# Substitutions in a minibinder against a Lacipirellula parvula protein

An arginine, set on a strand just beyond a proline-rich loop, was the most distinctive residue of the target site. Arginine offers a partner both a charged tip and a long stem against which nonpolar groups can rest. This one belonged to the carboxypeptidase regulatory-like domain-containing protein of Lacipirellula parvula.

Target sequence, possibly one domain of the protein: MLEALAAADGIMQQVSQRLRLAHLLILSSALAGCGPAGPTKYPVQGQVTFKGEPIVKGTMTLIPDSPAGRTATAPIADGKYSAELTEGSWTVNVQAVRETGPVIPALGEAPREQFIPAKYNRESTLKISVPSDEPEHNFALEP

Starting minibinder, 77 residues long: SLSDEEMRERAKEIKRQVKEAYENQGKKNVKVFATLVGPNTLKIFVEVEKGGDLYPMPTYEADWSGDYDKPYVKFLQ

Computed backbone of the complex, before any changes:
Amino acid sequence: MLEALAAADGIMQQVSQRLRLAHLLILSSALAGCGPAGPTKYPVQGQVTFKGEPIVKGTMTLIPDSPAGRTATAPIADGKYSAELTEGSWTVNVQAVRETGPVIPALGEAPREQFIPAKYNRESTLKISVPSDEPEHNFALEP
Amino acid sequence: SLSDEEMRERAKEIKRQVKEAYENQGKKNVKVFATLVGPNTLKIFVEVEKGGDLYPMPTYEADWSGDYDKPYVKFLQ
């Protein structure tokens, strides 16, 4: 199994531990469901573009700056997203993937590229703070 | 360097492992894709179902340059 999962959850080695981080991120995404009767959640929404174009299909990951908080995810569809966040400051990661060429016969699939620069995901400094007086939180991403 | 056939076989196996990992976490309709980015290196892309639509998960790189039997895998985002 992947070391990444072991690093995040203290999970056992085997296989490649780097894929275990992927499992942790999946679990974080799966936990973005409806919250319990607990802290107030504030709706947030907006638009996301890359080089001036709406991101047709992508994922926004919202990481609470508090270490006790839980990561949230929101799909980006046709450049738009919406989420519900508890009070506080949140770091925003954006991911999007596109096909970059024709189907390769040997693999039976088209090649792909994650095209959002690292400065908007693993190195992101994009923020949303809630509650907010702003009607939308928009992100115009550049290369 | 690994041959094209050896890389195809490794792509098939790592895609199977990645798909199984997501399915073991309860994800449905998991699709895994691979792209050759070097003689011993693949990028791995995953889409999972959310709210009835398929969306991308973070990407990974698998690199057999140091060990042809056991790749070094890292998270790229």
């Amino acid at each position: 199994m992947l070391e990444a999962l072991a690093a995040a959850d203290g999970i056992m080695q085997q296989v490649s531990q780097r894929l275990r981080l992927a499992h942790l991120l999946i679990l974080s995404s799966a936990l973005a469901g409806c919250g319990p009767a607990g802290p107030t959640k504030y709706p947030v929404q907006g638009q996301v573009t890359f080089k001036g174009e709406p991101i047709v299909k992508g994922t926004m990951t919202l990481i609470p700056d508090s270490p006790a908080g839980r990561t949230a995810t929101a799909p980006i569809a046709d450049g738009k997203y919406s989420a519900e966040l508890t009070e506080g400051s949140w770091t925003v990661n954006v991911q999007a993937v596109r096909e970059t060429g024709p189907v390769i016969p040997a693999l039976g699939e088209a090649p792909r590229e994650q095209f959002i620069p690292a400065k908007y995901n693993r190195e992101s400094t994009l923020k949303i703070s809630v509650p907010s007086d702003e009607p939308e939180h928009n992100f115009a991403l550049e290369p | 360097s690994l041959s094209d056939e050896e890389m195809r076989e490794r792509a098939k196996e790592i895609k199977r492992q990645v798909k199984e990992a997501y399915e073991n976490q309860g994800k449905k309709n998991v699709k895994v894709f691979a792209t050759l980015v070097g003689p011993n290196t693949l990028k791995i892309f995953v889409e999972v179902e959310k709210g009835g639509d398929l969306y991308p998960m973070p990407t990974y790189e698998a690199d057999w340059s140091g060990d042809y039997d056991k790749p070094y895998v890292k998270f790229l985002q």

None of these binders was made or assayed, and all structures and effects on binding were computed. A script chose the substitutions and applied them to the best design so far, called the template.

Variant 1. Y22I with F33V was predicted to weaken binding. Neither Y22, on the binder's first helix, nor F33, on its first strand, had held a steady contact with the target, and the variant could not be placed with confidence. Both substitutions traded an aromatic ring for a smaller branched side chain, but no lost contact explained the decline.

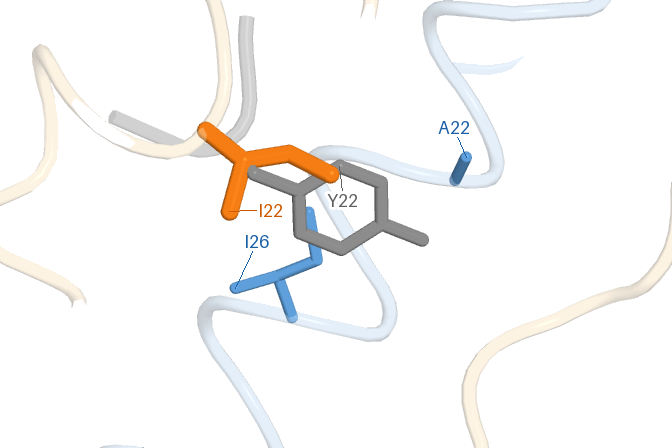
Y22I is shown near target A22 and I26, with the old side chain gray, the new one orange and target residues blue. Only one of the repeated predictions is pictured each time, with dashes for its possible hydrogen bonds; the text counts only contacts that most of the models share.

Variant 2. F33M alone left the ranking about the same. The binder shifted on the target, yet the flexible methionine found no lasting partner, just as the phenylalanine had found none. The ring therefore seemed dispensable in the starting design, which remained the template.

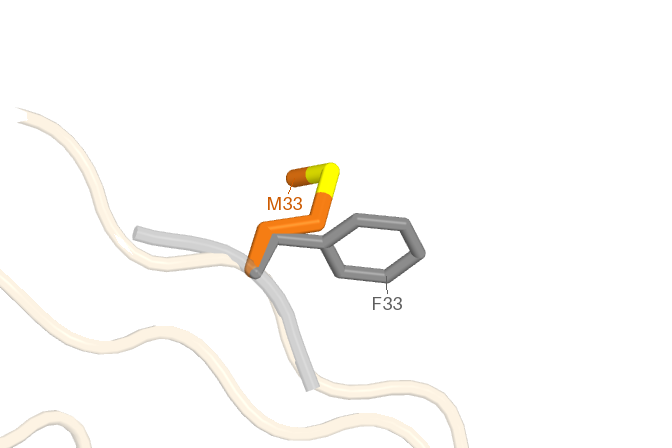
F33M is shown with no target residue close enough to be drawn.

Variant 3. F33V with P58D ranked worse. Binder P58, on the third strand, had no stable target contact to lose, and the variant's position was uncertain. Replacing proline with aspartate frees the backbone and adds a charge. Either might have mattered, though the pairing left the cause open.

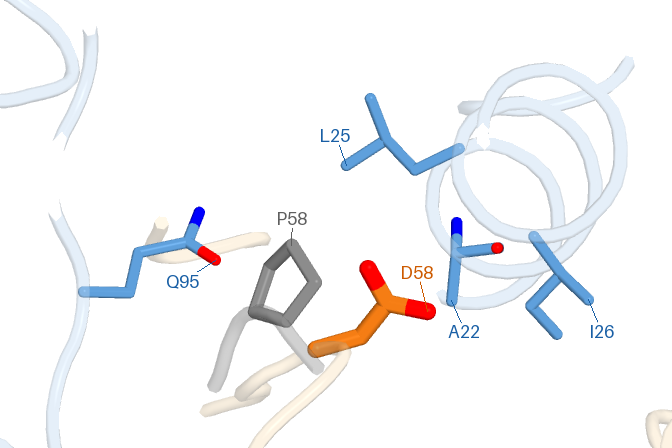
P58D is overlaid on the template's pose, near target A22, L25, I26 and Q95.

Variant 4. F33V with T59A made little difference to predicted binding. The pose moved, but neither of these binder strand positions engaged the target before or after. Since valine at 33 was tolerated here, its companions in variants 1 and 3 became the likelier causes of those declines.

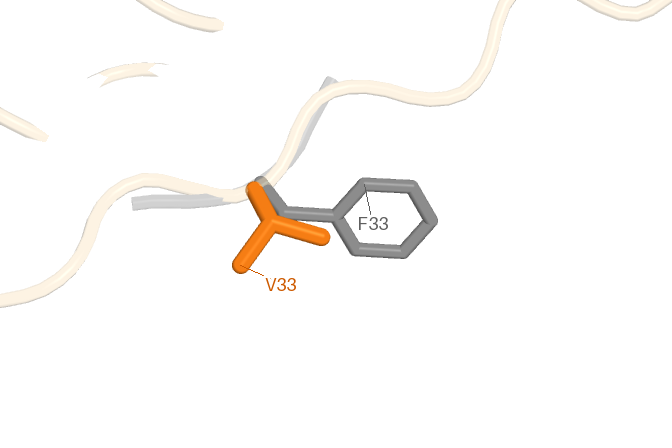
F33V is shown without any target residue in drawing range.

Variant 5. A11V with V32F ranked about level with the template. The binder adopted a different pose, in which V11 on its first helix rested against target L107 and F32 on its first strand grazed target E109. Neither original residue had made a steady contact. Valine against leucine is a reasonable hydrophobic match, but the new arrangement brought no net gain and was not kept.

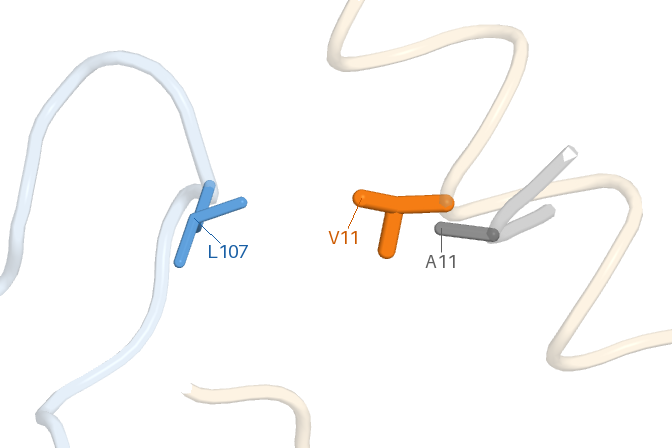
A11V is shown beside target L107.

Variant 6. Y55L with V73Y was expected to reduce affinity sharply. Binder Y55 and V73, on the third and fourth strands, had lacked consistent target partners, and no reliable pose emerged afterward. One strand lost an aromatic ring while the other gained one, and their effects could not be separated.

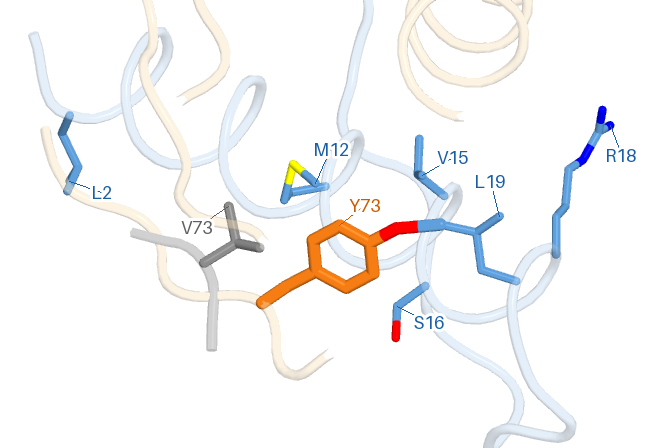
V73Y is shown with target L2, M12, V15, S16, R18 and L19.

Variant 7. Y60W with V73F probably ranked worse, though the result carried some doubt. Both substitutions enlarged side chains on the binder's strands, at positions with no steady hold on the target. Larger rings can bury more surface when a pocket awaits them, but this variant had no dependable placement to suggest one.

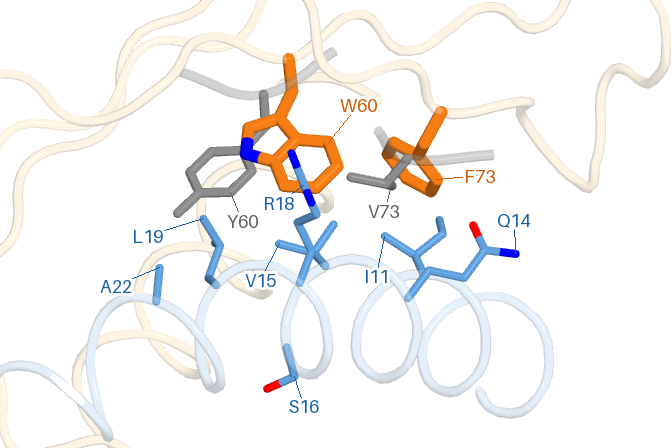
Y60W and V73F are shown with target residues including I11, V15, R18 and L19.

Variant 8. The binder carrying Y22V and F45N was predicted to bind more weakly. It lost a ring from the first helix and exchanged another, on the second strand, for a small polar amide. Neither ring had touched the target consistently, and the new pose was unresolved, so contacts offered no explanation.

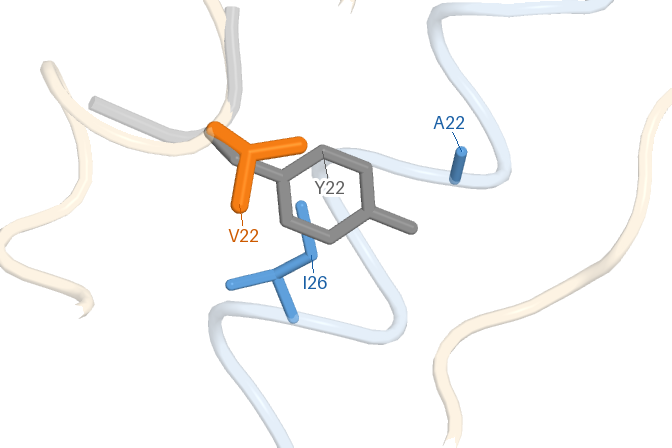
Y22V is overlaid on the template's pose, beside target A22 and I26.

Variant 9. P58A with V73W ranked far worse. These binder positions had no firm target contacts in the template, and the variant could not be located reliably. Losing proline's rigidity or accommodating a bulky tryptophan might have disturbed the binder's strands, but that was only an inference.

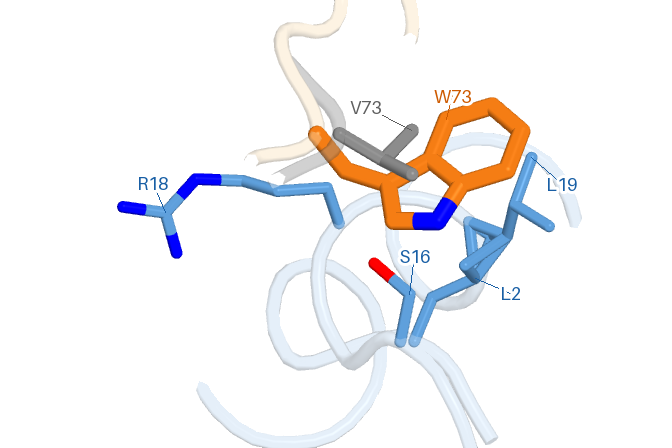
V73W is overlaid on the template's pose, near target L2, S16, R18 and L19.

Variant 10. A34L with Y55D was predicted to diminish binding greatly. The binder's first strand gained bulk, and its third exchanged an aromatic ring for a short acid. Neither site had a steady target partner beforehand, and the resulting pose was doubtful. Both replacements of Y55 had now accompanied large declines, although neither was tried alone.

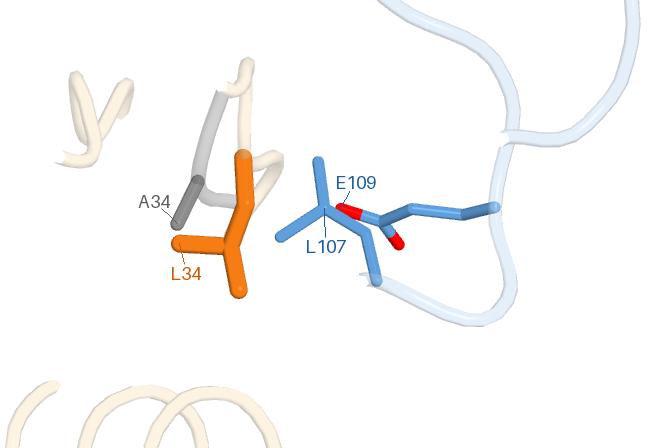
A34L is shown with target L107 and E109.

Variant 11. Y22F with Q77G left expected affinity essentially unchanged. In a different pose, binder F22 lay against target P111, whereas the tyrosine had made no lasting contact. The binder's last residue had no steady partner as either glutamine or glycine. Aromatic rings often sit well against proline, and the comparison with Y22I and Y22V hinted that a ring was useful here, although all three came with a second substitution.

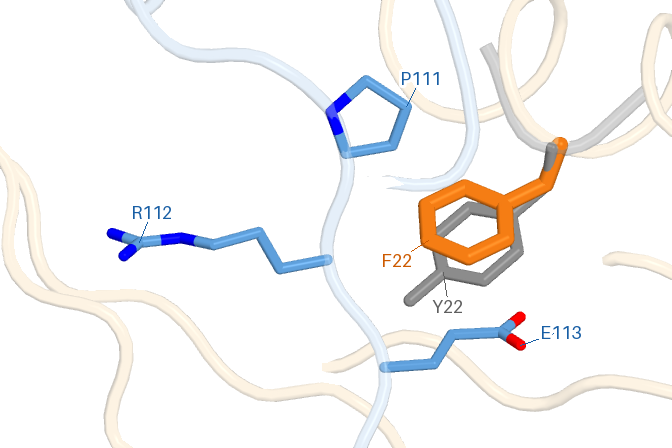
Y22F is shown in the variant's pose, with target P111, R112 and E113.

Variant 12. F45L alone was predicted to weaken binding. Binder F45 had shown no persistent target contact, and the leucine variant had no trustworthy placement. Here the decline belonged to a single substitution. Because leucine is also hydrophobic, the size or flat shape of the ring seemed to matter, a reading consistent with the earlier F45N variant.

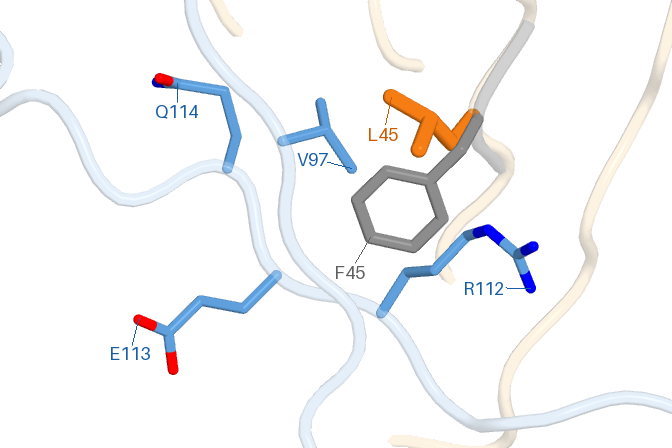
F45L is overlaid on the template's pose, near target V97, R112, E113 and Q114.

Variant 13. V73L alone ranked worse. The valine on the binder's fourth strand had no regular target partner, and leucine left the pose uncertain. Valine branches close to the backbone and generally suits strands better than leucine does, but the contacts did not reveal why so modest a change was costly.

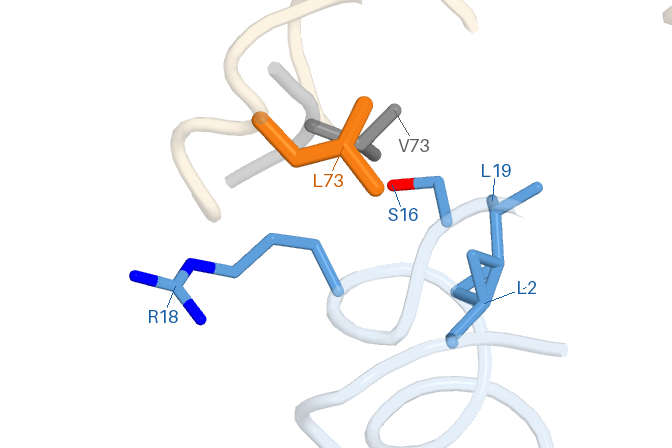
V73L is overlaid on the template's pose, with target L2, S16, R18 and L19.

Variant 14. With P58K and V73T, the binder was predicted to bind far more weakly. Neither original residue had engaged the target steadily, and the variant found no convincing pose. Threonine preserves valine's branched shape while adding a hydroxyl, so retaining that shape was not enough, at least with lysine replacing the proline.

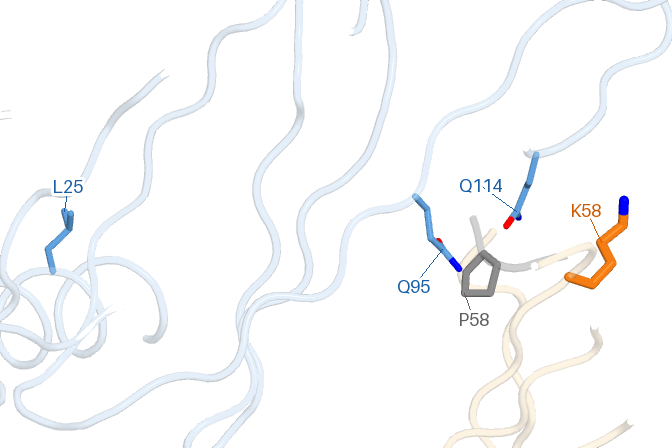
P58K is shown with target L25, Q95 and Q114.

Variant 15. I14V alone was predicted to strengthen binding. This position on the binder's first helix made no steady target contact with either side chain, but the pose shifted and contacts appeared elsewhere. Binder D4 settled against target A106, binder R8 formed a hydrogen bond to the backbone of that alanine, and binder F75 met target R122. Trimming one carbon may have altered how the helix sat within the binder, and so how it met the target loop. This variant became the template.

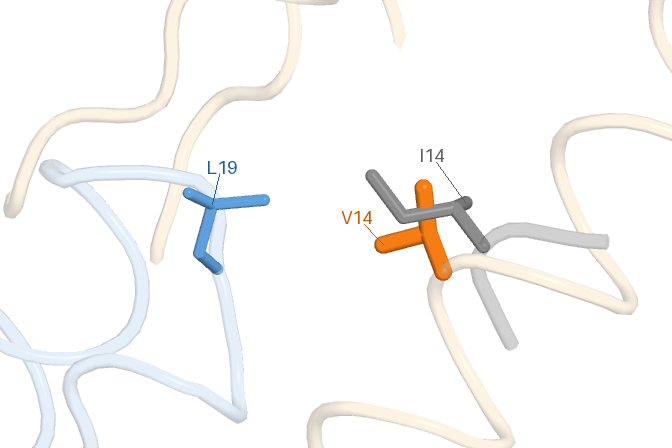
I14V is shown with target L19.

Variant 16. Q25K with Y72D was expected to enhance affinity. On the binder's first helix, Q25 had leaned on target I11, a contact that lysine did not keep, while position 72 on the fourth strand had no steady partner in either form. As the pose shifted, binder E47 came against target K57 and formed a salt bridge with it, and binder D53 reached target P75. In exchange, binder Y55, T59 and F75 lost their respective contacts with target K57, Q114 and R122. The new charge pair may have helped outweigh those losses, but neither substitution could be credited alone. Both joined I14V in the template.

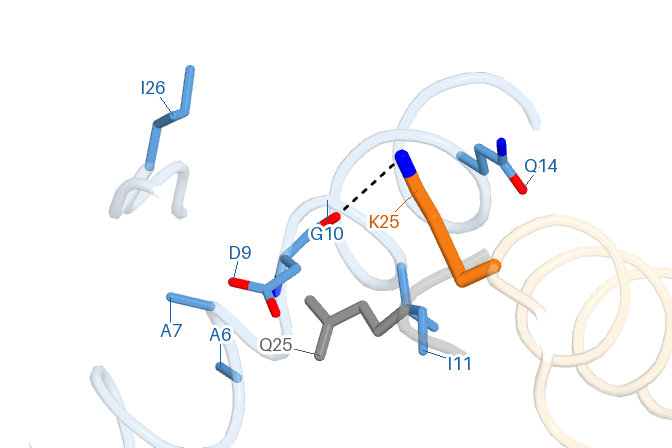
Q25K is shown with target residues including A6, D9, I11 and Q14.

Variant 17. K15A with V73I ranked far worse. K15 on the binder's first helix had formed a salt bridge with target E109, which alanine could not supply. The binder took a different pose, where its I73 pressed against target L107 and E109 although V73 had lacked a stable contact. Losing the charge pair was a plausible cause, but every earlier replacement of V73 had also accompanied a decline or a probable one.

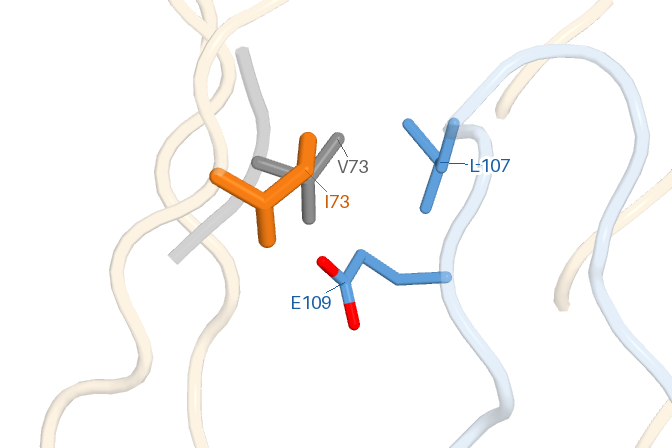
V73I is shown in the variant's pose, beside target L107 and E109.

Variant 18. M7L with G51D was predicted to boost binding. Position 7 on the binder's first helix only brushed target L107, whether methionine or leucine, and loop position 51 had no steady contact before or after. The pose shifted, but the contacts did not account for the gain. Leucine has a less flexible side chain than methionine, and aspartate a more restricted backbone than glycine, so a stiffer binder was one possibility. Both substitutions entered the template.

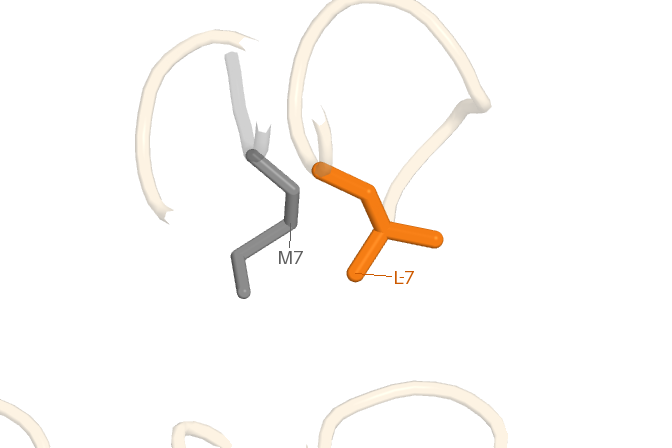
M7L is shown with no target residue near enough to appear.

Variant 19. F33V with P58N was expected to reduce affinity greatly. In this template, binder F33 lay against target R112 and binder P58 lightly touched target Q95, whereas the variant could not be positioned reliably. Valine would cover less of the arginine than a ring, so F33V may have acquired a cost it lacked in variant 4. However, every variant that replaced P58 had ranked worse, and either substitution could have been responsible.

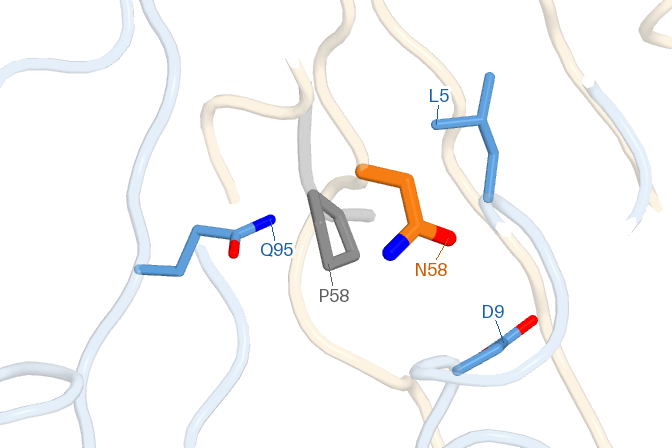
P58N is overlaid on the template's pose, near target L5, D9 and Q95.

The best design overall was variant 18, which carried M7L, I14V, Q25K, G51D and Y72D. It ranked far better than the start, and its interface was predicted with confidence.

Final sequence: SLSDEELRERAKEVKRQVKEAYENKGKKNVKVFATLVGPNTLKIFVEVEKDGDLYPMPTYEADWSGDYDKPDVKFLQ

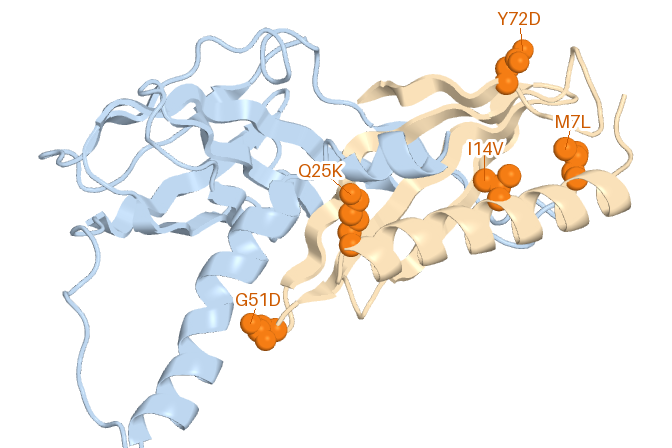
The final complex is shown with the target pale blue, the binder pale orange and the side chains that differ from the start as orange spheres.

None of the retained side chains made more than a glancing contact, so the interface rested on residues present from the beginning. Along the target loop from A106 to P111, the predictions favored a binder with a positive side chain at 15 to pair with target E109, and a hydrogen bond donor at 8 for the backbone of target A106, which binder D4 also touched. Hydrophobic binder L42 met target L107, and the backbone of binder A34 formed a hydrogen bond with target E109.

Around target R112, the favored design offered aromatic rings at 33 and 45, the latter also covering target V97 and E113. Binder T35 rested on target P111 and hydrogen-bonded to the arginine's backbone. Target K57 was matched by an acid at binder position 47, with nonpolar support from binder L54 and P56. The backbones of binder P56 and M57 formed hydrogen bonds with target T59 and Q95, respectively, while binder D53 and Y55 lay against target P75. Binder Q17, Y60, F75 and Q77 completed the interface at target L2, L5, A8 and N121, in that order. Many of these positions were never varied, so their preferences were inferred from the model alone.

The predictions argued most directly against leucine in place of binder F45 or V73. On the weaker evidence of paired substitutions, they also discouraged other changes at 73, replacing K15, Y55 or P58, and removing the ring at 22, or at 33 once it met the arginine. They favored keeping the charge pairs and aromatic contacts intact while adjusting positions outside the main contact surface.